Substitutions in a nanobody designed against a helix-turn-helix regulator

The target was a bacterial helix-turn-helix transcriptional regulator, or possibly one domain of it. The site was a largely hydrophobic patch of helices and adjoining loops, with several polar and charged residues.

Target sequence: MAKLNAKLRAFGQAVRSERERQAISQEELADRAGLDRSYVGGVERGERNIGLLNIVKLSEALHVSPGVFFNMERSHG

Starting nanobody sequence: QVQLQESGGGLVQPGGSLRLSCAASGSITSLNFVGWYRQAPGKQREPVAISLSEDITWYAEPVKGRFTISRDNAQNKVYLQMNSLKPEDTAVYYCWLFDFESFESSWGQGTQVTVSS

Modelled complex:
């Protein structure tokens, strides 16, 4: 089973990967999501215990569903 | 491993409604995301609606205000109420569950929704 810290790191890596795929900075993502840049940086490094509402804010700021951060949307049938 | 089975698809006229159901073989808990995806002919599977908890949902822009996801954890069911249907909603609709314990997804087999005059 994954521990909470490992799950937060996996989620943070998924957020970072999607942001970098779109070629935007942490500052731009934070601005779009209405979050602090330092908070977004901490999320991407797995250092923040992010809540569900902030997961939705990040997904909407990146124009993706929340499922993208859990590796399920890029697996097309 | 949770198995998912969709039902409730069919043929409907533009402006009509359908309610999709998804039965899960195991428990749906507060530790599961559940949702609906769809795939139209020649297109990639796309997310439609995701329930992150009993109180927090996400909807794709084309369906906001028309579709409502709900879950009944006591009955191990997920629903998609689809109103004001348009031809562009024609697709195979798939039920989806993500389990935070195993960090794995489960998918249903799909149910066809066809919106045509």

Residues are numbered sequentially along each chain, not by an antibody scheme, and both chains began with a leucine at position 52. In the starting complex, binder F33 in CDR1 lay against target L52 and F70. Binder L52, I56 and W58 in CDR2 covered target L52, L53, V56, S65 and P66, while aromatic residues in CDR3 reached target K7, A10, F70 and M72. All structures and outcomes here came from computer prediction, and none was measured in an experiment.

1. The double mutant F33V/L52Q ranked about level with the starting design, which was retained. Binder V33 still touched target L52 but no longer reached F70, while binder Q52 gave up target V56 and P66 and hydrogen-bonded to the backbone of target L52. The pose shifted, bringing binder W58 against target V56 and binder W96 against target F70. These new contacts may have offset the losses.

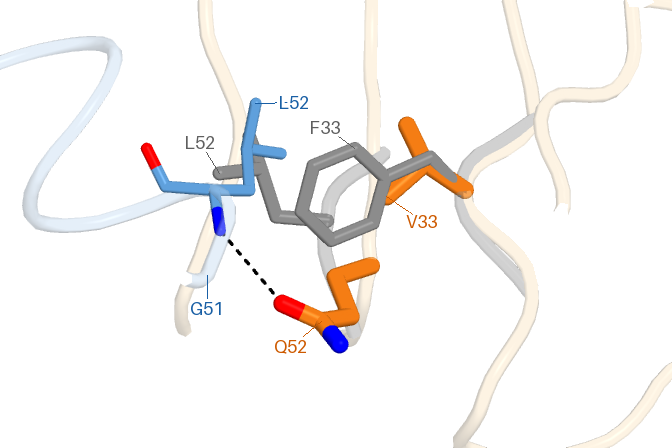
F33V/L52Q near target G51 and L52, with the old binder laid onto the new pose, old side chains gray, new ones orange and target residues blue. Only one of the repeated predictions is pictured each time, with dashes for its possible hydrogen bonds; the text goes by what most predictions agree on, which may be fewer bonds.

2. F103W, in CDR3, gave a predicted gain and was carried forward. The tryptophan kept the phenylalanine's contacts with target K7 and A10, reached F70 as well, and made a backbone hydrogen bond to N71. Binder S105 and W107 also gained hydrogen bonds to the target backbone at N71 and M72, respectively. The larger ring probably filled this part of the site better and helped settle the loop.

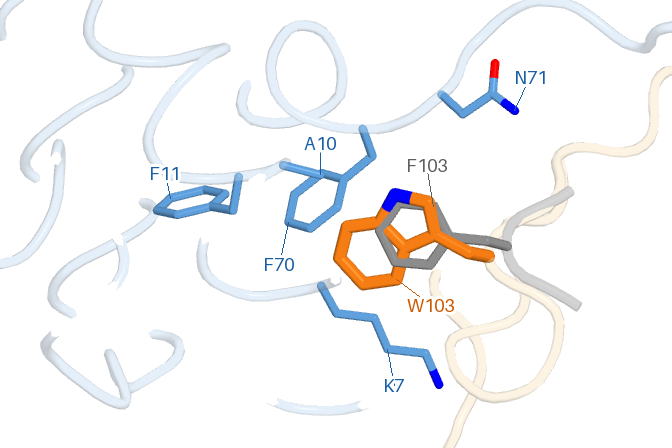
F103W among target K7, A10, F11, F70 and N71.

3. With L52I, computed binding fell sharply relative to the best design so far. The isoleucine still met target L52 and P66 but lost V56, and binder I56 lost its contact with target L52. The hydrogen bonds from binder W103 and S105 to target N71 also disappeared. Isoleucine matches leucine in size but branches closer to the backbone, so shape was the likely cause.

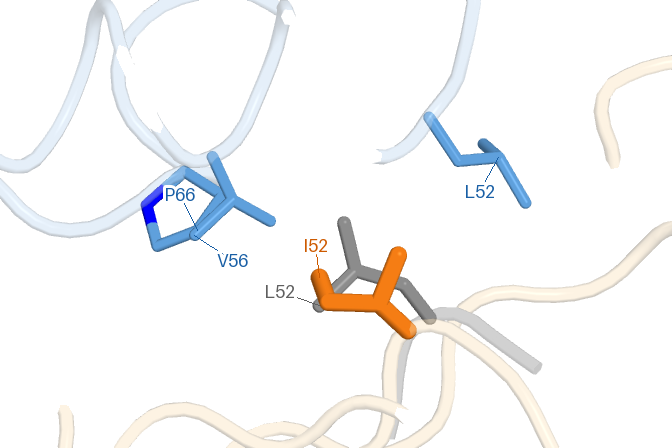
Binder L52I beside target L52, V56 and P66.

4. L52H/F98Y was far less likely to bind, by the model. Binder L52 had rested on target L52, V56 and P66, and binder F98 on target F70 and N71. The mutant could not be placed reliably, so its contacts were unknown. Both substitutions added polar groups at largely nonpolar contacts, and either could have been responsible.

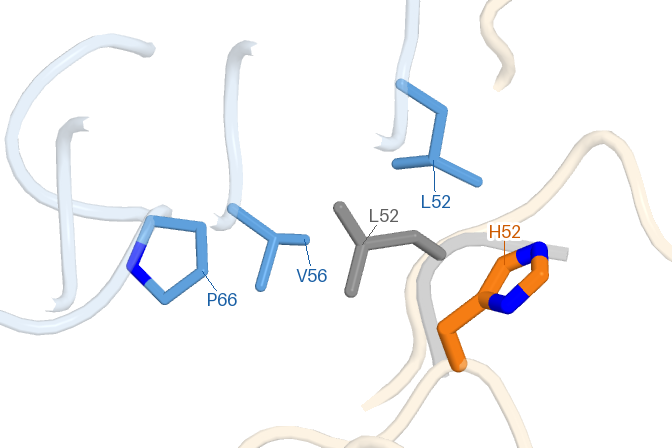
Binder L52H with target L52, V56 and P66.

5. S105F ranked lower than the best design so far. The phenylalanine kept the serine's contact with target M72 but lacked a hydroxyl to bond with the backbone of target N71. Neighboring binder residues W103 and W107 lost their hydrogen bonds to the target too, suggesting that the bulky ring disturbed this stretch of CDR3.

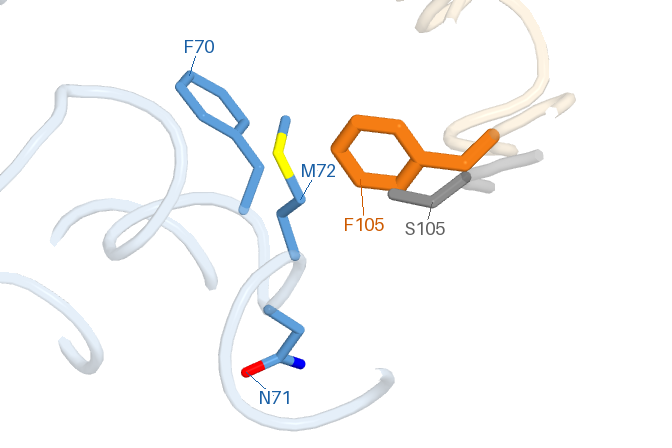
S105F near target F70, N71 and M72.

6. L52I/I56L was predicted to be severely damaging. The two original CDR2 side chains had together covered target L52, L53, V56 and P66, and no dependable complex emerged after their replacement. L52I had already caused a large predicted loss alone, and I56L evidently did not rescue it.

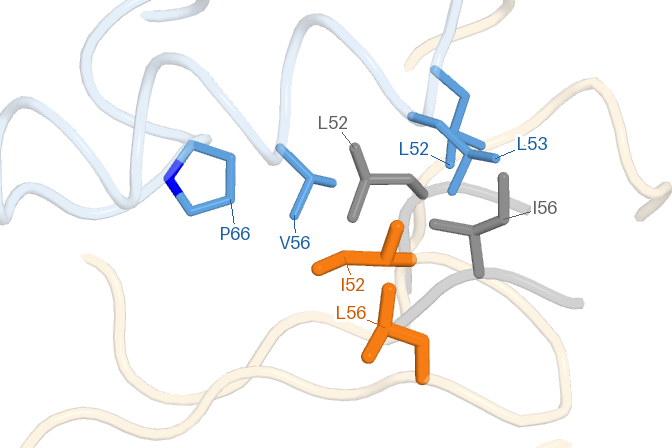
Binder L52I/I56L with target L52, L53, V56 and P66.

7. Computed binding went down with F100Y. Binder F100 had lain against target F70 and made a backbone hydrogen bond to target K7. The tyrosine lost both and bonded to the backbone of target I50, while binder W103 lost its bond to target N71. The new hydrogen bond apparently did not repay these losses.

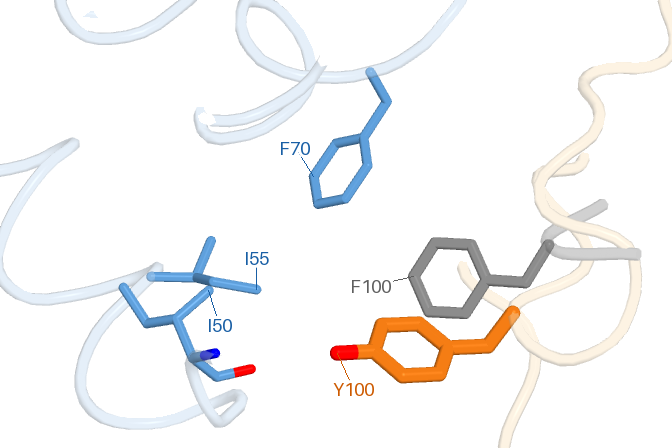
F100Y near target I50, I55 and F70.

8. L52V produced a predicted loss. The valine touched target L52, V56 and P66, just as leucine had, but the pose moved. Binder W103 lost target A10 and its bond to N71, and binder Y37 left target M72. Together with L52I, this suggested that a side chain branched at the beta carbon suited the position poorly.

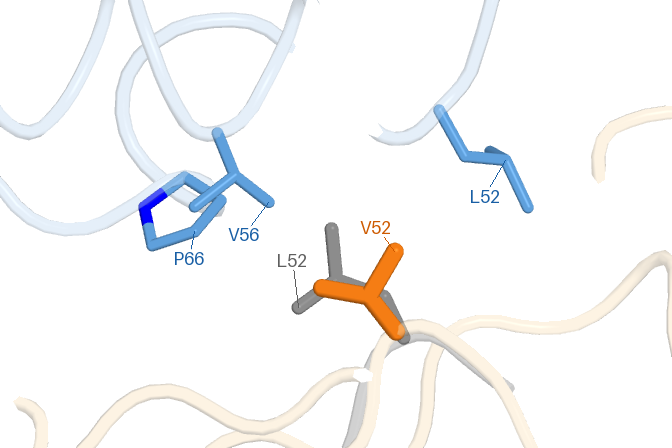
Binder L52V beside target L52, V56 and P66.

9. F33Y/F100V ranked higher, and both substitutions joined F103W in the best design so far. Binder Y33 kept the ring contacts with target L52 and F70, while binder V100 released F70 but retained the backbone hydrogen bond to target K7. Binder L52 exchanged target V56 for I55. These modest differences did not clearly explain the gain, and neither substitution was tested alone.

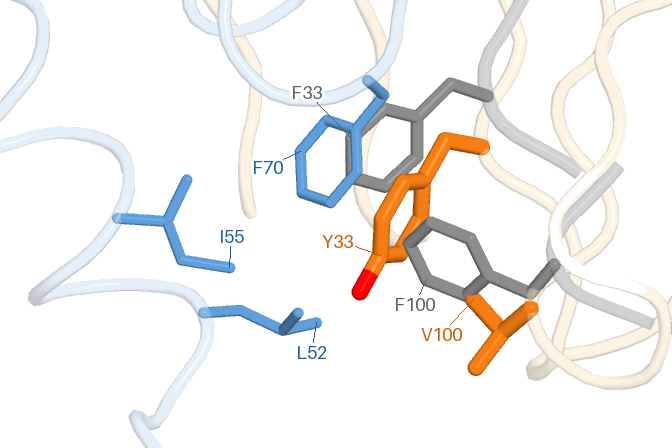
F33Y/F100V with target L52, I55 and F70.

10. S53I/W103L brought a large predicted loss. Binder S53 had only grazed target L52, whereas binder W103 had nestled among target K7, A10, F11 and F70. The mutant's placement was uncertain. Removal of the broad indole ring was a plausible cause, although the added bulk at binder position 53 could also have mattered.

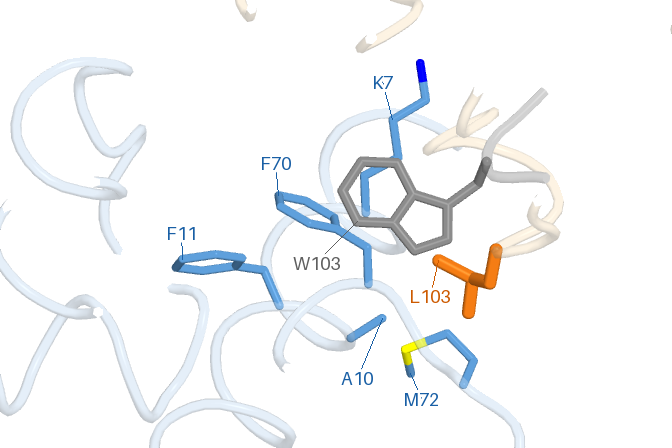
W103L among target K7, A10, F11, F70 and M72.

11. S53D/I56L ranked far below the best design so far. Binder D53 made fuller contact with target L52 than serine had, and binder L56 kept target L52 and L53 while adding V56. The contacts alone therefore did not account for the result. One possibility was the cost of stripping water from a carboxylate pressed against a leucine.

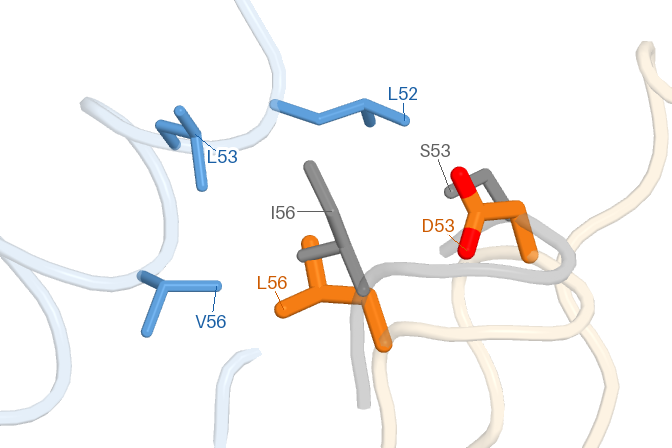
S53D/I56L beside target L52, L53 and V56.

12. By the model, L52G/S105N was much less likely to bind. Binder L52 had contacted target L52, I55 and P66, while binder S105 by now only brushed target F70 and N71. No reliable pose was found. Glycine removed a hydrophobic side chain and may have loosened CDR2, but its effect could not be separated from that of S105N.

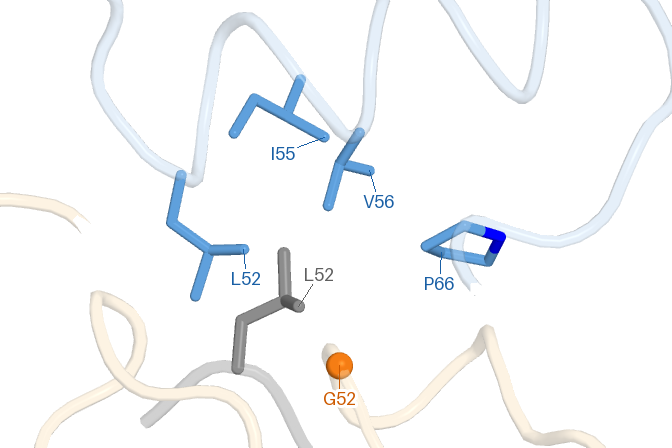
Binder L52G with target L52, I55, V56 and P66.

13. Y33Q/S105R sent computed binding steeply down. The ring of binder Y33 had spanned target L52 and F70, and binder S105 had sat at the fringe of target F70 and N71. The model could not place the mutant with confidence. Loss of the ring, introduction of a long charged side chain, or both may have disrupted the fit.

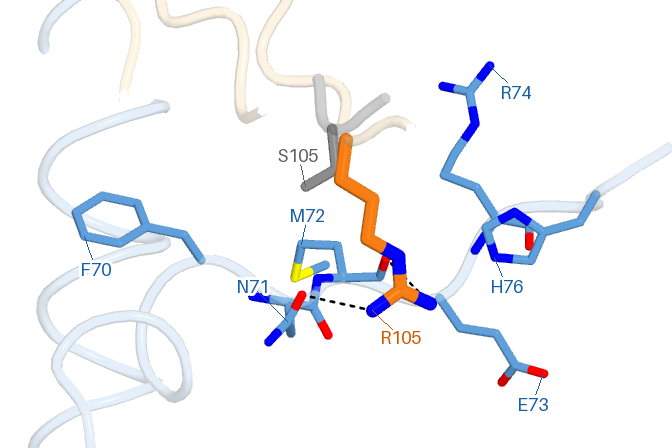
S105R near target F70, N71, M72, E73, R74 and H76.

14. S53M/E101W was predicted to be highly damaging. The methionine lay against target L52, which serine had scarcely reached, and binder W101 kept the glutamate's backbone hydrogen bond to target K7. These contacts left the drop unexplained, though removing a negative charge near that lysine might have contributed.

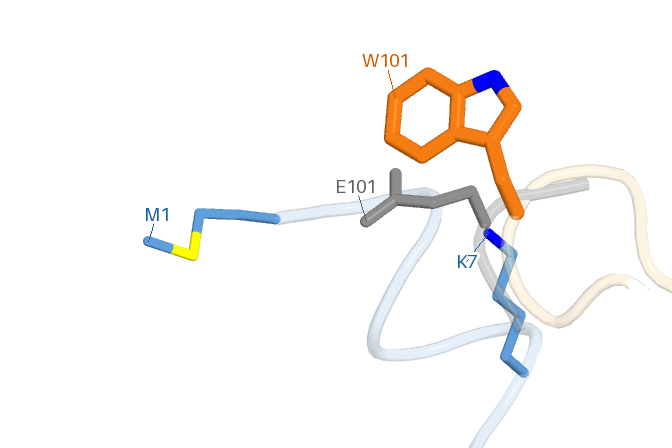
E101W beside target M1 and K7.

15. Y33I ranked lower. The isoleucine held on to target F70 but lost target L52, whereas tyrosine had touched both. Valine at this position had likewise reached only one of the pair in the first mutant, so an aromatic ring seemed better able to bridge them.

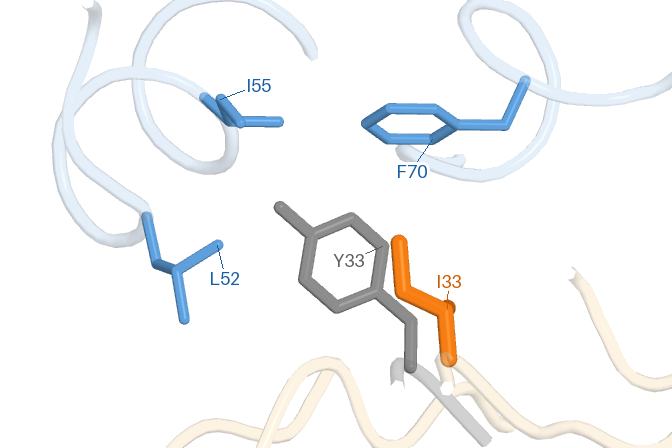
Y33I with target L52, I55 and F70.

16. W58Y/E104S was predicted to be advantageous and became the best design so far. Binder W58 had lain on target S65 and P66; the tyrosine kept P66 and both touched and hydrogen-bonded to target E60. Binder E104 had made no consistent contact, whereas S104 bonded to target K7. The pose shifted, bringing binder Y33 to target I55 and binder Y37 to target G67, while binder L52, I56 and V100 lost their links to target I55, L53 and K7, respectively. The new polar contacts may have outweighed those losses, but neither substitution could be credited separately.

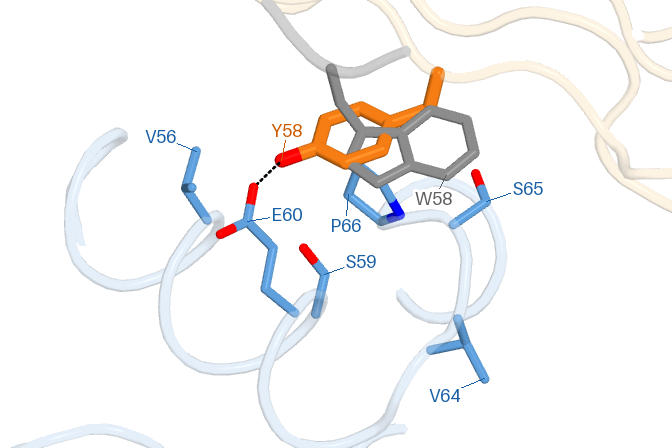
W58Y near target V56, S59, E60, S65 and P66.

17. W96R caused a large predicted loss. The tryptophan had rested against target F70, and the arginine mutant had no trustworthy pose. A flexible, charged side chain was probably a poor replacement for a broad ring at this hydrophobic contact.

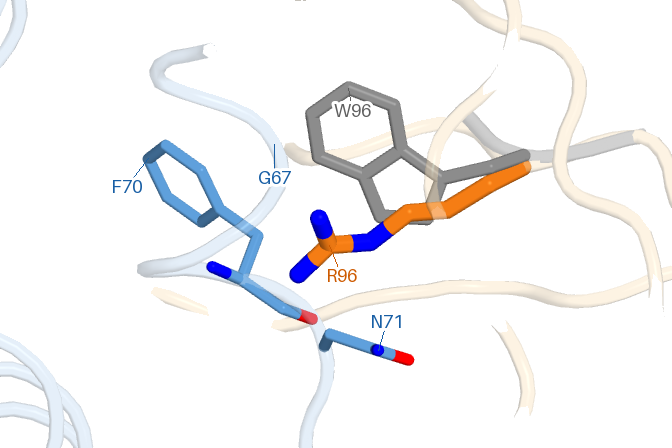
W96R with target G67, F70 and N71.

18. L52I/W96F ranked far lower than the best design so far. Binder L52 had touched target L52 and P66, and binder W96 target F70, but the mutant's contacts could not be established. Because L52I alone had been strongly unfavorable earlier, this result did not show whether phenylalanine could serve at binder position 96.

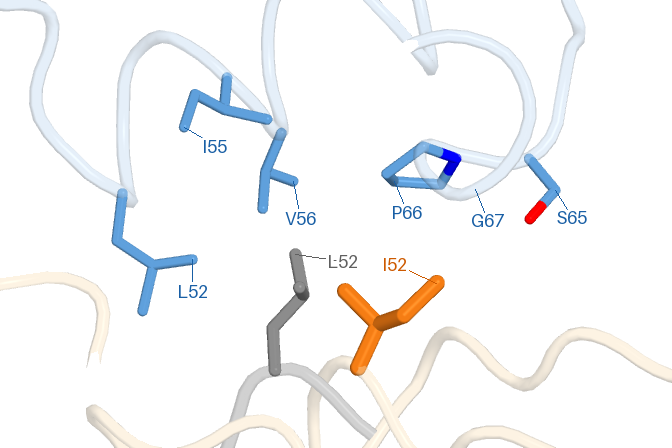
Binder L52I with target L52, I55, V56 and P66.

The best design overall was mutant 16, which carried F33Y/W58Y/F100V/F103W/E104S. It ranked far higher than the starting nanobody, and its interface was predicted with confidence.

Final sequence: QVQLQESGGGLVQPGGSLRLSCAASGSITSLNYVGWYRQAPGKQREPVAISLSEDITYYAEPVKGRFTISRDNAQNKVYLQMNSLKPEDTAVYYCWLFDVESWSSSWGQGTQVTVSS

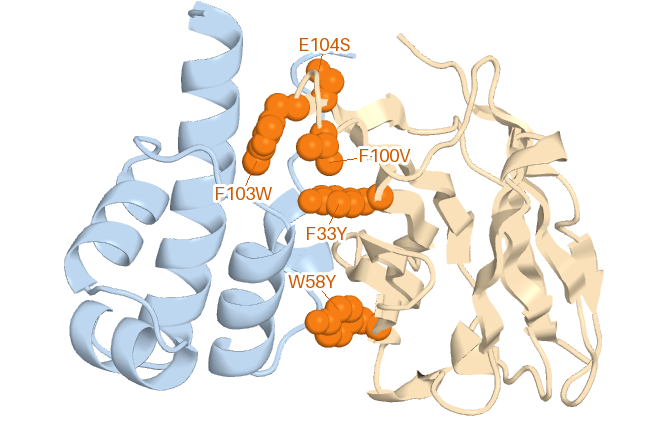
The whole final complex, with the target pale blue, the binder pale orange and the side chains that differ from the start as orange spheres.

Against this target, the predictions favored a hydrophobic, largely aromatic core. Binder Y33 bridged target L52, I55 and F70, and binder W96 and F98 also converged on F70. Tryptophan at binder position 103, the only substitution shown to give a predicted gain alone, ended among target L4, K7, L8, F11 and I50. In CDR2, leucine suited position 52, against target L52 and P66, while I56 covered target V56.

Around that core, the favored design offered neutral hydrogen-bonding side chains to charged target residues: binder Y58 to target E60 and binder S104 to target K7. The framework took part too, with Y37 bonding to the backbone of target G67, R45 bonding to target N71, and P47 lying on target S65, G67 and V68.

The predictions disfavored beta-branched residues at binder position 52, isoleucine at 33, arginine at 96, tyrosine at 100 and phenylalanine at 105. Every mutant that replaced binder S53 also ranked far lower, although each carried a second substitution. Even conservative exchanges could be costly, so the predictions favored matching side-chain shape to the site over simply adding bulk or contacts.